Minibinder mutations against a bacteriocin immunity protein

The target is a bacteriocin immunity protein from Oenococcus oeni.

Target sequence: MKSSDKKQNLQRKLESIRPNKAGEKQILNLAVSRLKKGARDQVVLKDLKQQLRKLALEKKLSKETLDLFTEMERPNFSKDLATSSTTWF

Starting binder: SEKEVTVRVENIKIDIAFDLEHKLALITIYVRNPKTGEVKVLVLLYAFEIRGGRVYFEKLLRENGSVEEKTIKLALKKAGEVIEKRYEAEQ

Here is the predicted structure of the unmutated complex.
Amino acid sequence: MKSSDKKQNLQRKLESIRPNKAGEKQILNLAVSRLKKGARDQVVLKDLKQQLRKLALEKKLSKETLDLFTEMERPNFSKDLATSSTTWF
Amino acid sequence: SEKEVTVRVENIKIDIAFDLEHKLALITIYVRNPKTGEVKVLVLLYAFEIRGGRVYFEKLLRENGSVEEKTIKLALKKAGEVIEKRYEAEQ
Repeated sequence: MKSSDKKQNLQRKLESIRPNKAGEKQILNLAVSRLKKGARDQVVLKDLKQQLRKLALEKKLSKETLDLFTEMERPNFSKDLATSSTTWF
Repeated sequence: SEKEVTVRVENIKIDIAFDLEHKLALITIYVRNPKTGEVKVLVLLYAFEIRGGRVYFEKLLRENGSVEEKTIKLALKKAGEVIEKRYEAEQ
């Protein structure tokens, strides 16, 4: 894996999000930790979305974290992550 | 017991994640403008009930974004069908 700048871009974005609930905070901290350890952006983002979906389906998702989920589903969330646009159309 | 299904119709994509135990559905609707490529996204968290093998979306718990009402109706119809099919399969 290369380009720590690209991992820093996603990492910085996730670190800037400050949810109020501890469960949501733990999920984001895990995602950031995985990025620091060199996990691929697409894998981390996919797992983060899955974890947020699970929280939503348990009535534990805050409005702020739903906003994050919505942002992550947009095709331009990250230039590197937008390369998976084939899952769109 | 969480399930996820994607339905695609023309410039509309509908991601349907649901849990039959908690009776909650997270429905994500994407609408692409074919002329500009712009995508509108709406996320809906619904509580539903199943009566007589049919799904009824009872209460909207969370909402973010906006798409046309016609698209929302289509998405809810497709989501109901997906959930009904899964419910029937698990009988």

Every structure and every change in binding described here comes from prediction, not measurement.

1. Q: What does V39L do in the binder's fourth strand? A: It is computed to be neutral, and the starting design remains the parent. Val39 rests against the target's Pro75 and Trp88. The longer leucine keeps these contacts and also reaches target Phe89, but the added nonpolar contact brings no clear benefit.

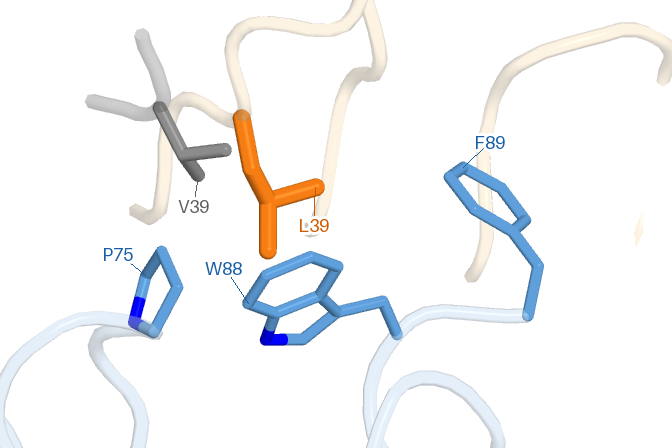
V39L beside target Pro75, Trp88 and Phe89, with the old side chain gray, the new one orange and target residues blue. The close-ups each come from a single predicted structure, whose polar contacts are dashed; only those that persist from model to model count as bonds in the text.

2. Q: How does L61Q, in the fifth strand, fare? A: The mutation is predicted to be tolerated, but is not kept. Leu61 lies against target Lys59, whereas glutamine finds no lasting partner, and binder Asn64 stops packing against target Thr70. Neither contact seems essential here.

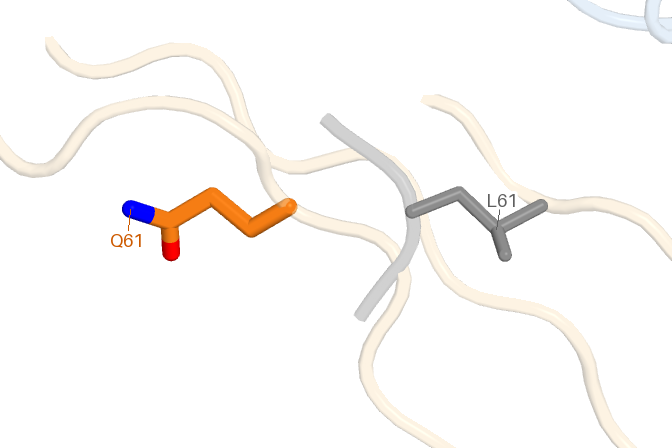
L61Q, with the old binder overlaid on the new pose and no target residue near enough to draw.

3. Q: What follows from reversing a fifth-strand charge with E63K? A: Computed binding hardly changes, so the parent stays. Glu63 has no stable contact with the target, and lysine only grazes target Leu66. Binder Tyr30 loses contact with target Trp88 at no evident cost.

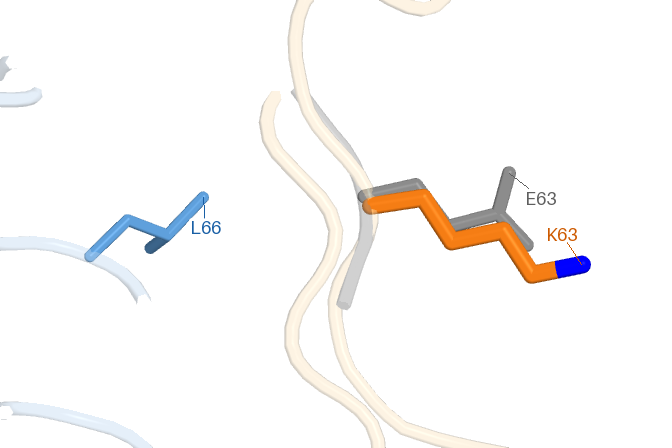
E63K near target Leu66.

4. Q: What happens when V43Y puts an aromatic ring on the fourth strand? A: It is predicted to be severely damaging and is dropped. Val43 sits against the target's helical Phe69 and Thr70. Tyrosine may be too bulky there, but the mutant cannot be placed reliably on the target, so its contacts are unknown.

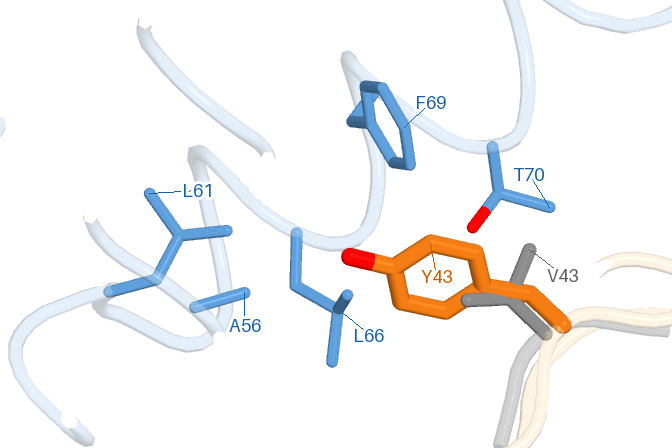
V43Y with target Ala56, Leu61, Leu66, Phe69 and Thr70.

5. Q: Does E2Y, in the loop at the binder's N terminus, change anything? A: It is predicted to be tolerated without gain, and the parent stands. Glu2 touches target Leu57. Tyrosine does the same and extends to target Lys54, which suggests that simply covering more surface is not enough.

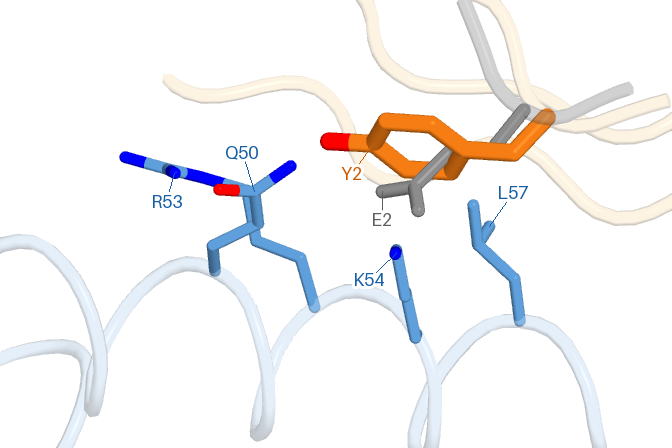
E2Y with target Gln50, Arg53, Lys54 and Leu57.

6. Q: What comes of removing a charge with E63M? A: The computed effect is negligible, and Glu63 is retained. Neither glutamate nor methionine engages the target consistently from this position, so the new nonpolar side chain probably has little to bury itself against.

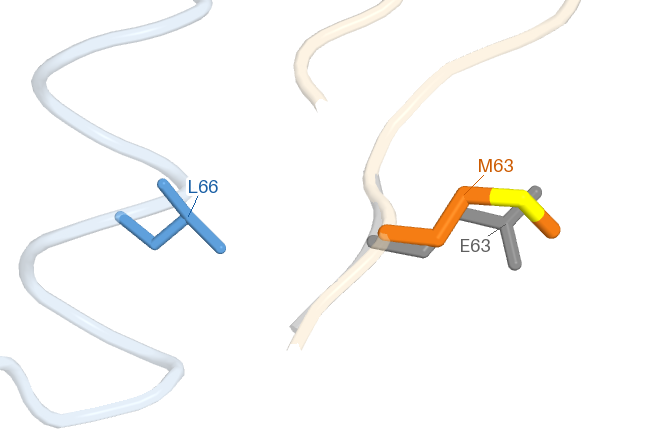
E63M near target Leu66.

7. Q: How does E2M compare with the parent? A: It is computed to be favorable and becomes the new parent. Methionine keeps the contact with target Leu57 and adds Gln50 and Arg53, while binder Glu4 gains a hydrogen bond to that same Gln50. A flexible, nonpolar chain may follow this helical surface better than glutamate or a rigid tyrosine ring.

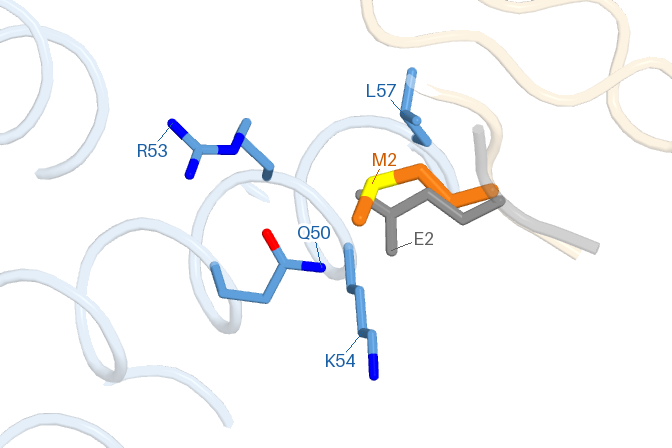
E2M with target Gln50, Arg53, Lys54 and Leu57.

8. Q: With Met2 in place, what does E63L do? A: This mutation is computed to be unfavorable and is discarded. Glu63 brushes target Leu66 in this parent, while leucine makes no persistent contact, and binder Lys13 parts from target Trp88. These small changes do not clearly explain the decline.

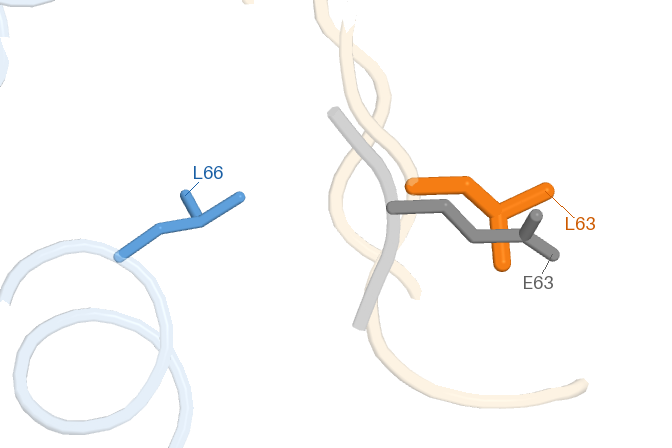
E63L near target Leu66.

9. Q: What is the effect of shortening a fifth-strand side chain with N64S? A: It is predicted to be advantageous and is carried forward. Asn64 touches target Asp67 and Thr70 but hydrogen-bonds only to Asp67. Serine hydrogen-bonds to both and also meets target Leu66. Binder Val41 and Arg62 gain contacts with target Thr70 and Ser62, respectively, suggesting that the small side chain lets the sheet settle closer.

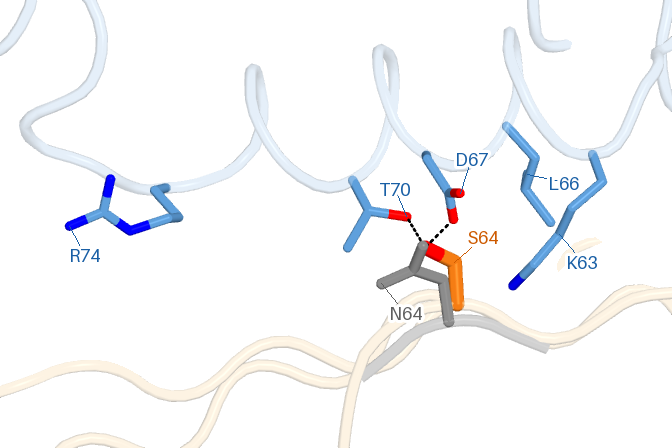
N64S with target Lys63, Leu66, Asp67, Thr70 and Arg74.

10. Q: How does V43Y fare alongside Met2 and Ser64? A: It is computed to be unfavorable, so Val43 stays. Valine contacts target Leu66, Phe69 and Thr70, and tyrosine trades Phe69 for a hydrogen bond to target Glu73. Binder Leu26 also loses Phe69. New salt bridges from binder Glu4 and Asp15 to target Arg53 apparently cannot offset the disturbed nonpolar packing.

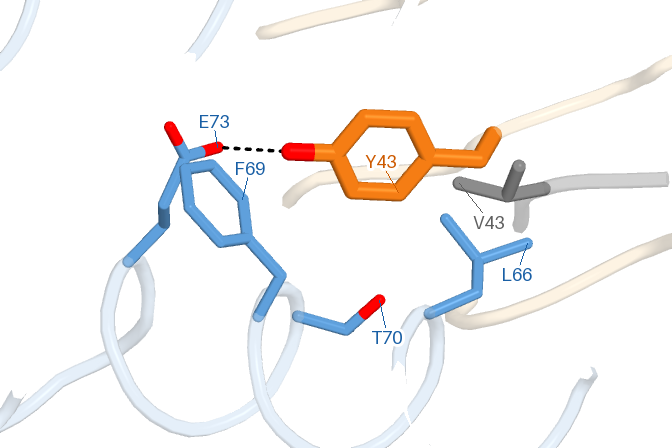
V43Y with target Leu66, Phe69, Thr70 and Glu73.

11. Q: S64T keeps the hydroxyl and adds a methyl group; what results? A: The change is predicted to be highly damaging and is not kept. Threonine touches only target Thr70, losing serine's hydrogen bonds to Asp67 and Thr70. Binder Val41 also separates from target Thr70 and Arg74. The branch probably keeps the hydroxyl from taking up the same position.

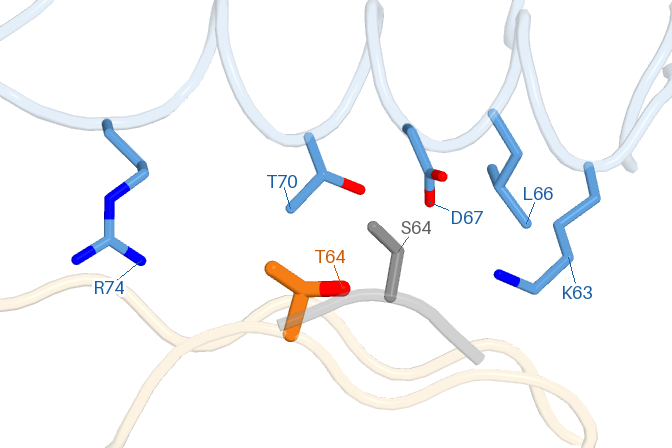
S64T with target Lys63, Leu66, Asp67, Thr70 and Arg74.

12. Q: And S64V, which is branched and nonpolar? A: Valine is computed to be strongly unfavorable, leaving Ser64 in the parent. It retains only the packing against target Thr70 and has no hydroxyl for hydrogen bonding. Binder Val43 loses target Leu66 as well. Together with threonine, this points to a site with little room for branching.

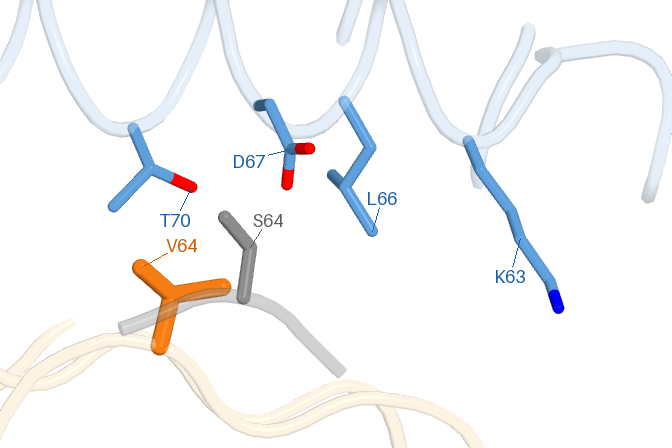
S64V with target Lys63, Leu66, Asp67 and Thr70.

13. Q: What does M2Q, a polar replacement of similar length, do? A: It is predicted to be damaging, and Met2 remains. Glutamine keeps methionine's contacts with target Lys54 and Leu57 but not Arg53. Binder Glu4 exchanges its hydrogen bond to target Gln50 for a salt bridge with Arg53. Methionine's nonpolar character seems to matter beyond its length.

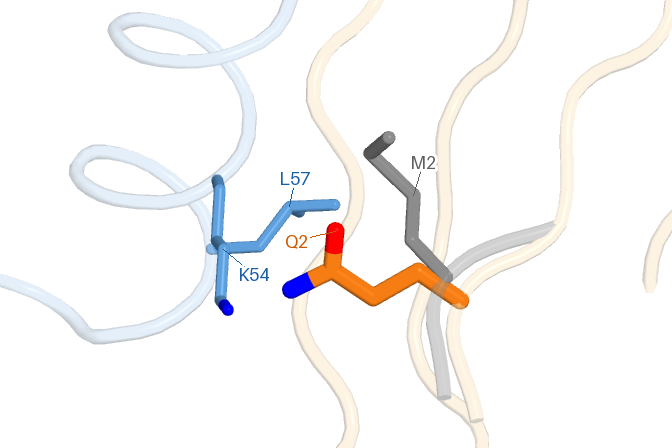
M2Q with target Lys54 and Leu57, the old binder overlaid on the new pose.

14. Q: How does Y30K, in the third strand, turn out? A: Lysine is computed to be favorable and joins the parent. Tyr30 lies against target Glu73 and hydrogen-bonds to it. Lys30 also lies against Glu73, hydrogen-bonds to its backbone and forms a salt bridge with its carboxylate. The complementary charge is the likely source of the gain.

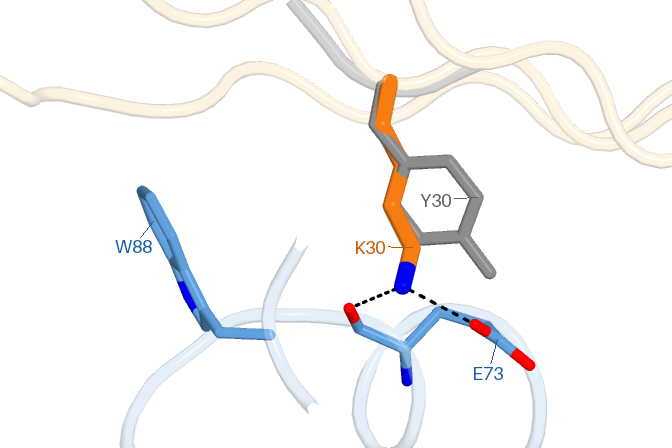
Y30K with target Glu73 and Trp88.

15. Q: What about A17K, in the second strand? A: It is predicted to be very damaging and is set aside. Ala17 only skims target Arg53 and Leu57, whereas lysine presses against both. Binder Met2 loses Arg53, and binder Glu4 loses its hydrogen bond to target Gln50. Despite new contacts elsewhere, a long positive side chain beside arginine may bring crowding and repulsion.

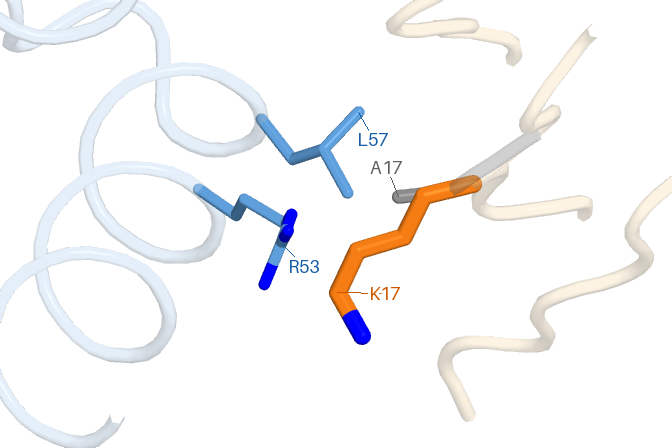
A17K with target Arg53 and Leu57.

16. Q: What does E63L do now that the parent carries Ser64 and Lys30? A: Here it is predicted to be tolerated, though not adopted. Glutamate and leucine alike make only glancing contact with target Lys63 and Leu66, and binder Val39 loses target Trp88. The contrast with round 8 suggests that the effect depends on the surrounding sequence.

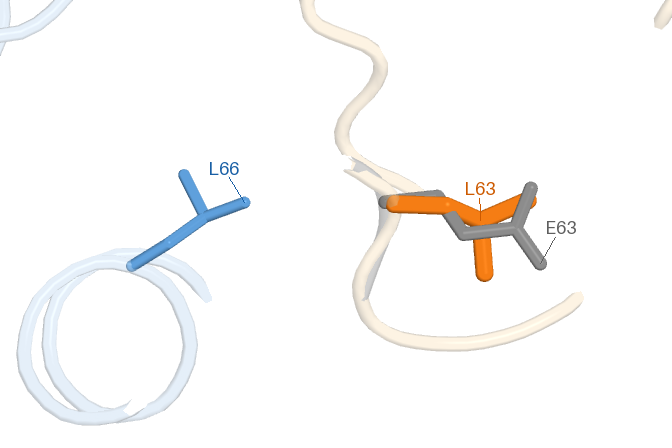
E63L beside target Leu66.

17. Q: Does the first-strand charge reversal R8E matter? A: It is computed to be neutral, and the parent is unchanged. Arg8 is just within reach of target Phe89, while glutamate holds no contact. Binder Glu4 and Asp15 gain salt bridges with target Arg53, but binder Arg32 and Val39 lose target Phe89 and Trp88, respectively. These shifts may cancel.

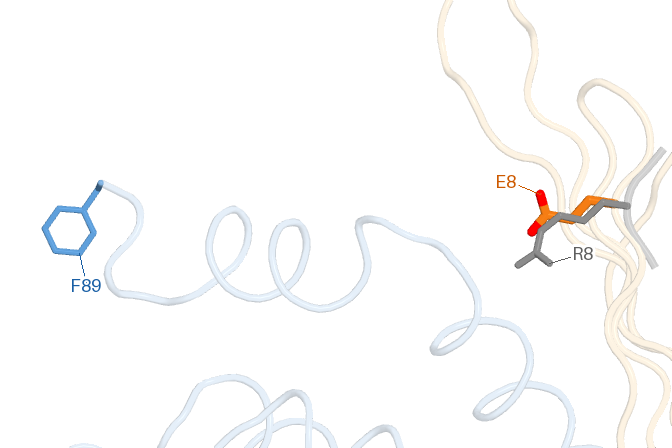
R8E near target Phe89.

The best design overall comes from round 14 and combines E2M, N64S and Y30K. It is computed to be far more favorable than the start, and its interface is modelled with confidence.

Final binder: SMKEVTVRVENIKIDIAFDLEHKLALITIKVRNPKTGEVKVLVLLYAFEIRGGRVYFEKLLRESGSVEEKTIKLALKKAGEVIEKRYEAEQ

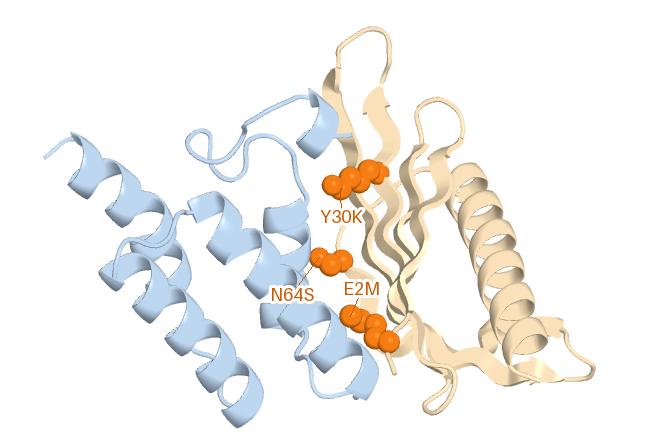
The final complex, with the target pale blue, the binder pale orange and the side chains changed by E2M, Y30K and N64S as orange spheres.

The predictions favor a sheet that fits closely against the target's helices. Binder position 2 does best with flexible, nonpolar methionine along target Gln50, Arg53, Lys54 and Leu57. Position 30 favors a positive lysine paired with target Glu73, and position 64 a small, unbranched serine that hydrogen-bonds to target Asp67 and Thr70. Binder Leu26 and Val43 supply nonpolar packing against target Phe69, with binder Val41 covering target Thr70, Glu73 and Arg74.

The predictions argue against tyrosine's bulk at binder position 43, lysine at 17, branched threonine or valine at 64, and glutamine in place of Met2. The mutations tried at binder positions 8, 39, 61 and 63 offer no computed gain. Matching size, charge and hydrogen-bond geometry appears to count for more on this target than merely adding contact.